# A minibinder against a Pseudoclavibacter pyridoxamine 5'-phosphate oxidase domain

The starting design was a 67-residue minibinder with three helices, modelled against a pyridoxamine 5'-phosphate oxidase N-terminal domain-containing protein from Pseudoclavibacter. All structures and outcomes here were computed, and none was measured in an experiment.

Target sequence: MSVDIGELEALWGALKAATETRTPFTLGYLGTVGAAGEPRVRAVILREVDGRSGTVAFATDARTAKVQELARDPRVAITFYDPDRDVQLRLEGAGEIVRDADLRRAAWDGLGEGSKRLYDRSRVPATRVSDVVTDGLGAGEDAAFARFAWIRVAVDALDAIDLSGVEHARCLHSRRSGHWASARLVP

Starting design: DDDDVDLNFDQLVEIVLEYAEAVRRGDPRAERLARIIKRYYRRNYGVDLDDDEVDEIRAAFEDDENR

Helix 1 of the binder laid Phe9 and Val13 against the target loop carrying Arg22, while helix 2 met target Leu27, Tyr81 and Pro83. Helix 3 lay along the target strand bearing Ala43 and Ile45 and the target helix bearing Ser115 and Leu118. Binder Asp52 and Asp63 formed salt bridges with target Arg121 and Arg47, respectively, and a short tail followed helix 3.

Each round made one or more replacements in the binder that ranked highest at the time, called the reference, and was compared with it.

## Helices 1 and 3

Round 1 tried E53R + A59V, and the design ranked far lower. Binder Glu53 had hydrogen-bonded to the backbone of target Ala43, and binder Ala59 had rested against target Ser115 and Leu118. The variant could not be placed reliably, so its contacts are unknown. A reversed charge on this arginine-rich surface or crowding by the branched valine could have been responsible.

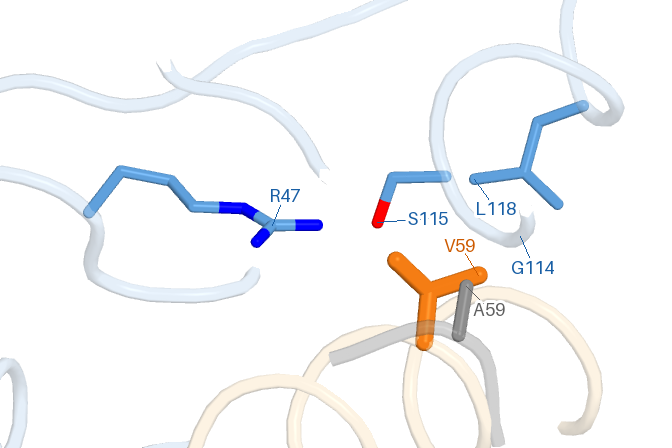
A59V laid onto the earlier pose near target Ser115 and Leu118, with the old side chain gray, the new one orange and target residues blue. Throughout, dashed lines are the polar contacts of just the one model drawn; a bond that most other predictions lack is treated as absent in the text.

With F9Y + R58H + D63N in round 2, predicted binding was much weaker. No dependable pose emerged. Binder Arg58 had sat near the like charge of target Arg117, but any relief from removing it was evidently outweighed. The other replacements added a hydroxyl to the ring lying on the target's Arg22 loop and neutralized binder Asp63, which had paired with target Arg47 and hydrogen-bonded to Gly112 and Ser115.

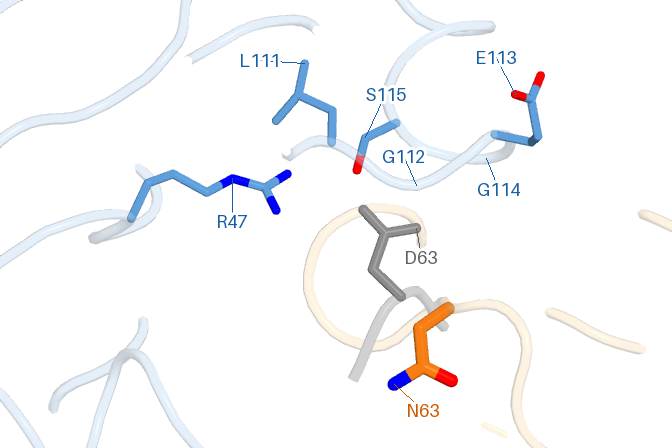
D63N superimposed on the earlier pose, with target Arg47, Gly112 and Ser115.

Round 3 introduced V13P + L17A, and the modelled interface deteriorated. Binder Val13 had packed against target Arg22, which binder Leu17 only grazed. Neither new residue kept a steady contact, and binder Phe9 lost its backbone hydrogen bond to target Asp84. Proline may have distorted helix 1, while alanine offered less surface for packing.

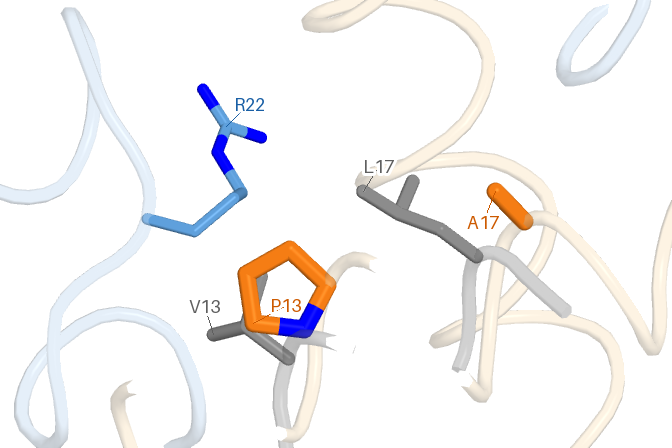
V13P + L17A beside target Arg22.

D63T + D64L, in round 4, left the design far less likely to bind, by the model. Binder Asp64 had lain against target Thr21 and Arg22, next to the salt bridge and hydrogen bonds of binder Asp63. The variant had no trustworthy pose, but removing acids from beside target Arg22 and Arg47 plausibly cost electrostatic attraction.

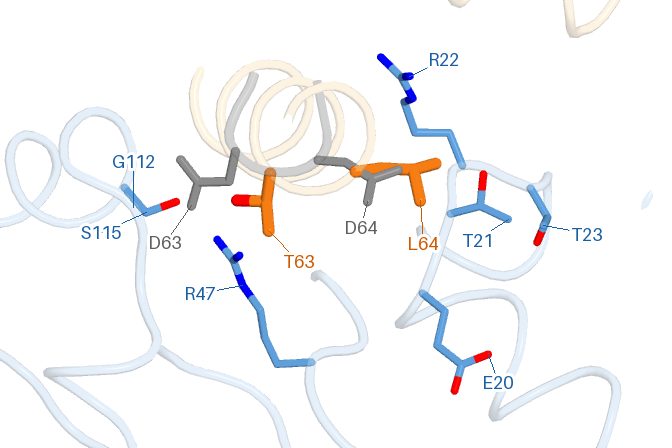
D63T + D64L laid onto the earlier pose, among target Thr21, Arg22, Arg47 and Ser115.

## Against the target's strands

Round 5 tried N8M + E56L, and the design ranked higher. Binder Asn8 had only brushed target Asp84, whereas Met8 packed against it. Binder Glu56 had skimmed target Ala43, Val44, Ile45 and Leu118, and Leu56 settled onto Ile45. Leucine probably suited this nonpolar patch better than a carboxylate did, although either replacement could have supplied the gain. Binder Glu53 lost its hydrogen bond to target Ala43. Both replacements were carried forward.

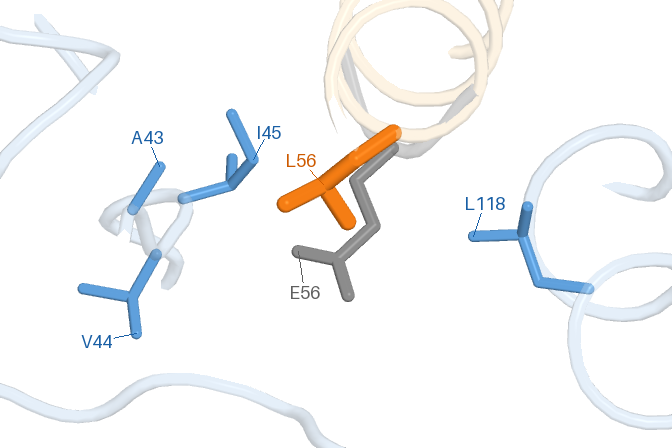
E56L with target Ala43, Val44, Ile45 and Leu118.

With Y45H alone in round 6, predicted binding was stronger. Binder Tyr45 had packed on target Tyr81 and Pro83 and hydrogen-bonded to the Tyr81 backbone. His45 stayed against Tyr81 while packing on and hydrogen-bonding to target Tyr29, which suggests that the smaller polar ring fitted well between the tyrosines.

Farther away, binder Glu53 regained its bond to target Ala43, and binder Leu56 lost its packing on target Ile45. Binder Asp63 exchanged its salt bridge for a hydrogen bond to the backbone of target Gly114. This variant became the reference.

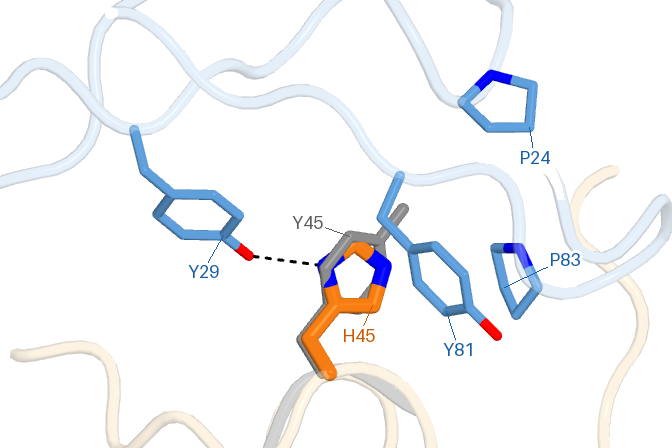
Y45H among target Tyr29, Tyr81 and Pro83.

## The tail and helix 3

Round 7 introduced M8T + D64Y + N66D, and the modelled interface improved. In the reference, binder Asp64 had packed only on target Arg22. Tyr64 spread across target Thr19, Glu20, Thr21, Thr26 and Arg47, hydrogen-bonded to the backbone of target Leu46, and bonded to Arg22 through its own backbone. Binder Asp66 formed a salt bridge with Arg22 where Asn66 had no steady partner, while binder Thr8 kept little of methionine's contact with target Asp84.

Elsewhere, binder Leu17 came to rest on target Arg22, and the backbone of binder Ala59 bonded to target Ser115. Binder Asp63 recovered its salt bridge but gave up some contacts around target Gly112 to Ser115. A broad ring with a polar tip and an acid beside an arginine both make chemical sense, though this round did not separate their effects. All three replacements entered the reference.

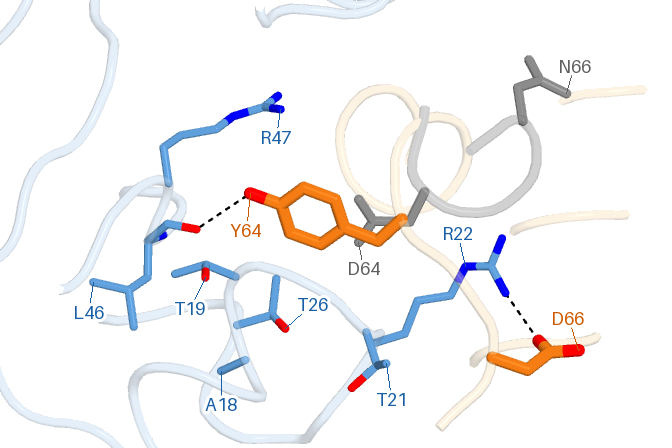
D64Y + N66D with target Thr19, Thr21, Arg22, Thr26, Leu46 and Arg47.

After A59D + F61L in round 8, the design ranked far lower. Binder Leu61 preserved phenylalanine's contacts with target Arg22. Binder Asp59 packed on target Gly114 and Ser115 but lacked alanine's contact with Leu118. Binder Asp55 also came off Leu118, and the tail lost packing on target Arg47 and Thr21. A charge in alanine's snug site may have displaced helix 3, although the loss of the aromatic ring could also have mattered.

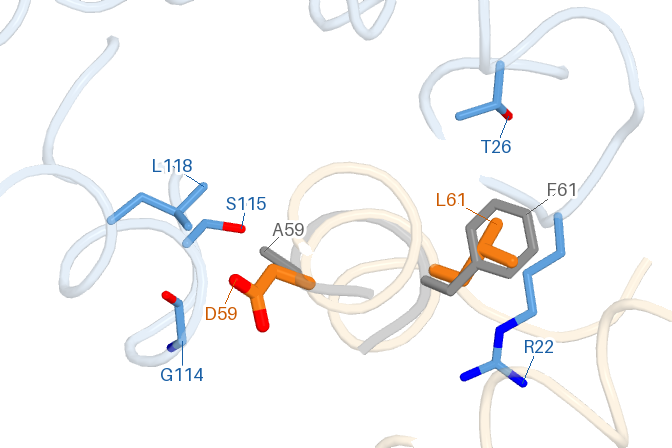
A59D + F61L near target Arg22, Gly114, Ser115 and Leu118.

Round 9 combined E53Q + F61M + D63Y, and predicted binding was much weaker. The model found no convincing placement. Binder Glu53 had held target Ala43, and binder Phe61 had lain on target Arg22. Tyrosine at binder position 63 could not reproduce the salt bridge to target Arg47 and may have been too bulky beside Gly112. Asparagine and threonine there had also accompanied large losses, always with other replacements.

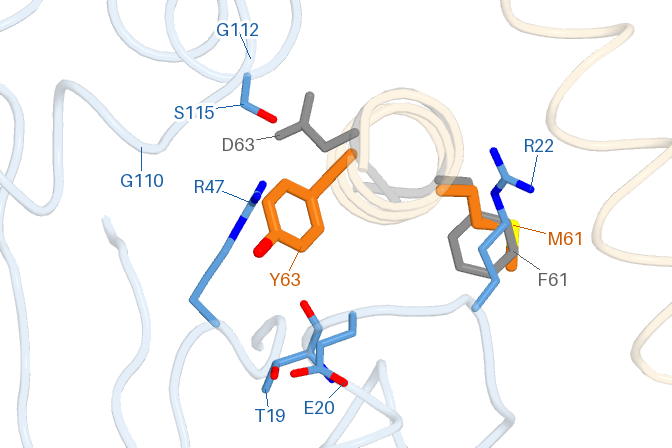
D63Y + F61M superimposed on the earlier pose, with target Arg22, Arg47, Gly112 and Ser115.

F9Y + Y64D + E65F, in round 10, made the design less likely to bind, by the model. Binder Tyr9 stayed on the target's Arg22 loop and bonded to the Thr23 backbone, but lacked the bond to target Asp84. Binder Asp64 gained a salt bridge with Arg22 at the expense of tyrosine's broad footprint. Binder Phe65 made no steady contact, whereas Glu65 had bonded backbone to backbone with target Glu20 and Arg22. The new ion pairs, including binder Glu62 with target Arg117, apparently did not compensate.

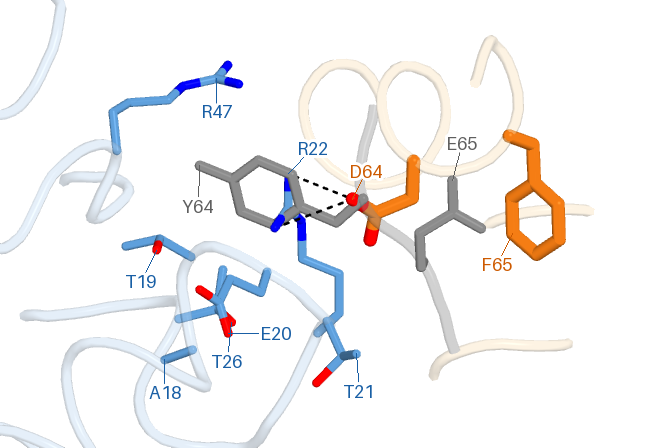
Y64D + E65F beside target Thr19, Glu20, Thr21, Arg22 and Arg47.

Round 11 tried E53Y + D55Q + E62T, and the modelled interface deteriorated sharply. Binder Tyr53 still packed on target Ala43 but without glutamate's hydrogen bond. Binder Gln55 loosened the contact with target Leu118, and binder Thr62 lost a marginal one with target Gly114. Binder Tyr64 also shifted, leaving target Thr26. These modest changes do not fully explain so large a drop. Removing three acids may have reduced attraction to the target's arginines.

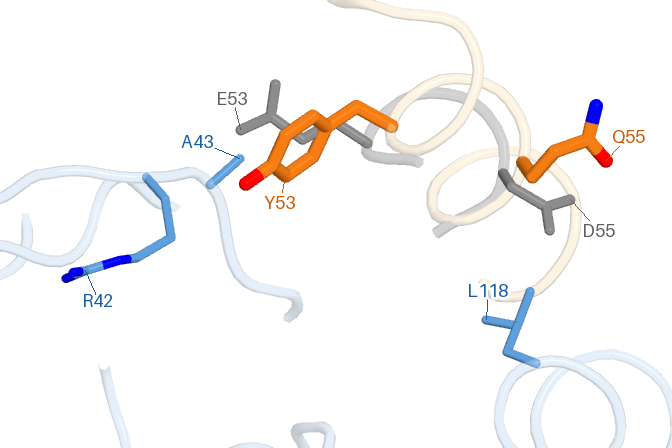
E53Y + D55Q with target Arg42, Ala43 and Leu118.

## Around target Arg22

With F61E alone in round 12, the design ranked lower. Binder Glu61 still packed on target Arg22 and formed a salt bridge with it, but the backbone hydrogen bond made by Phe61 disappeared. Binder Leu17 left Arg22, binder Ala59 lost its bond to target Ser115, and binder Tyr64 left target Thr19. The phenyl ring probably supported the surrounding packing in a way that an ion pair could not.

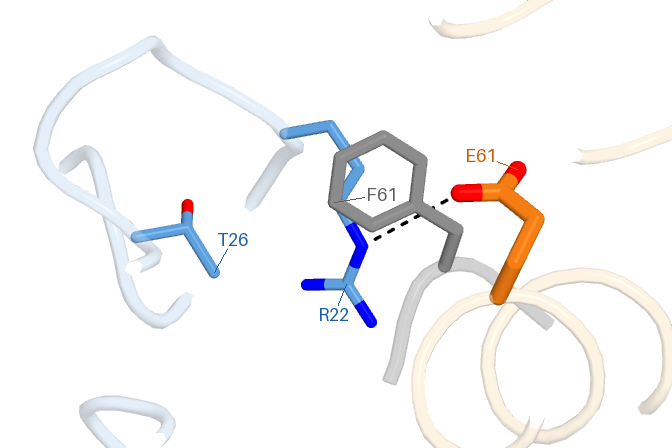
F61E next to target Arg22 and Thr26.

Round 13 introduced L56E + Y64D + E65A, and predicted binding was weaker. In the reference, binder Leu56 had packed on target Val44 and Ile45, while Glu56 lay against target Leu118 instead. Binder Asp64 again traded most of tyrosine's contacts for a salt bridge with target Arg22, and binder Ala65 lost the backbone bonds to target Glu20 and Arg22. Any of these losses could have contributed.

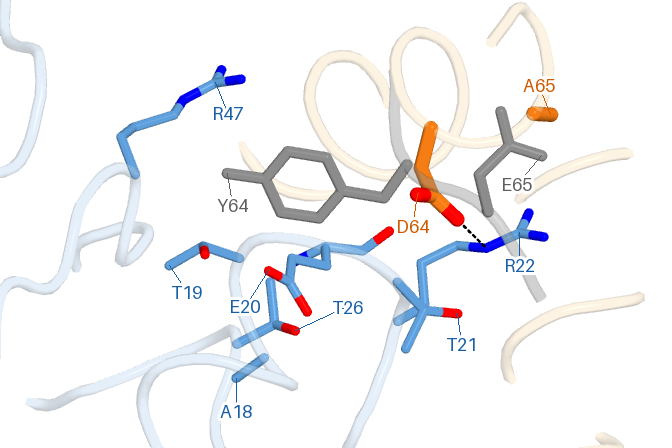
Y64D + E65A among target Glu20, Thr21, Arg22, Thr26 and Arg47.

Under L17F + Y40W in round 14, the modelled interface deteriorated. Binder Phe17 packed on target Arg22 as leucine had, and binder Trp40 pressed against target Pro83, which tyrosine had scarcely reached. Binder His45 gained a bond to the backbone of target Tyr81, but binder Phe9 lost its bond to target Asp84, and binder Glu65 bonded differently to Arg22. The larger rings may have nudged their neighbours, though the contacts give no clear cause.

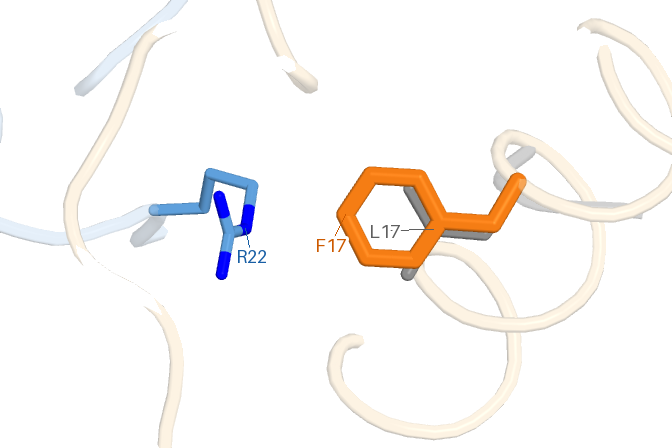
L17F against target Arg22.

Round 15 made the single replacement E65L, and the design was less likely to bind, by the model. Binder Glu65 had paired its backbone with those of target Glu20 and Arg22, whereas Leu65 merely grazed Arg22. Binder Tyr64 and Arg67 lost their packing on target Glu20 and Thr21, respectively. Since the backbone bonds also vanished with phenylalanine and alanine, glutamate probably helped position the tail, perhaps through its charge.

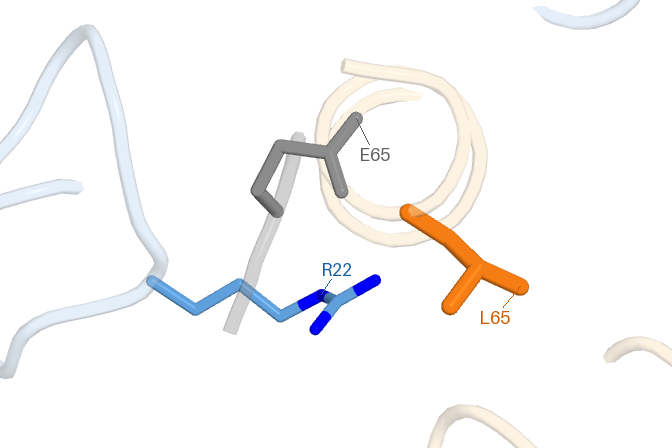
E65L near target Arg22, with the old binder laid onto the new pose.

## The whole interface

The best design was the reference from round 7, which ranked far higher than the starting design and differed from it by N8T + Y45H + E56L + D64Y + N66D.

Final design: DDDDVDLTFDQLVEIVLEYAEAVRRGDPRAERLARIIKRYYRRNHGVDLDDDEVDLIRAAFEDYEDR

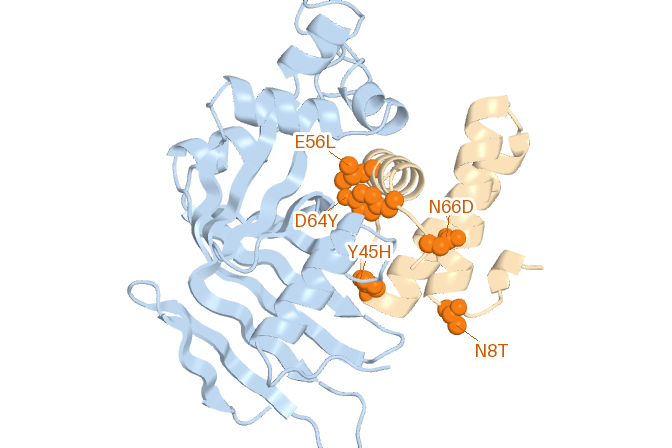
The final complex, with the target pale blue, the binder pale orange and the side chains that differ from the start as orange spheres.

The predictions favor a binder that surrounds target Arg22 with nonpolar side chains, here Phe9, Val13, Leu17 and Phe61, and runs its tail along the same target loop. In that tail they favor a tyrosine at 64 for broad packing, a glutamate at 65 where the backbones pair, and an acid at 66. Against the target's strands, they prefer histidine to tyrosine at binder position 45 and a nonpolar side chain such as leucine at 56. On helix 3, they favor a small residue at 59 and acids at 53 and 63, the latter within reach of target Arg47, Gly112 and Ser115.

Only the preferences at binder positions 45, 61 and 65 rest on single replacements, and the others are inferred from combinations. The predictions argue against stripping the acids at 53 and 63, enlarging Ala59, putting proline in helix 1, adding bulk at 17 and 40 together, or giving up the aromatic ring at 61 or 64 for another salt bridge to target Arg22.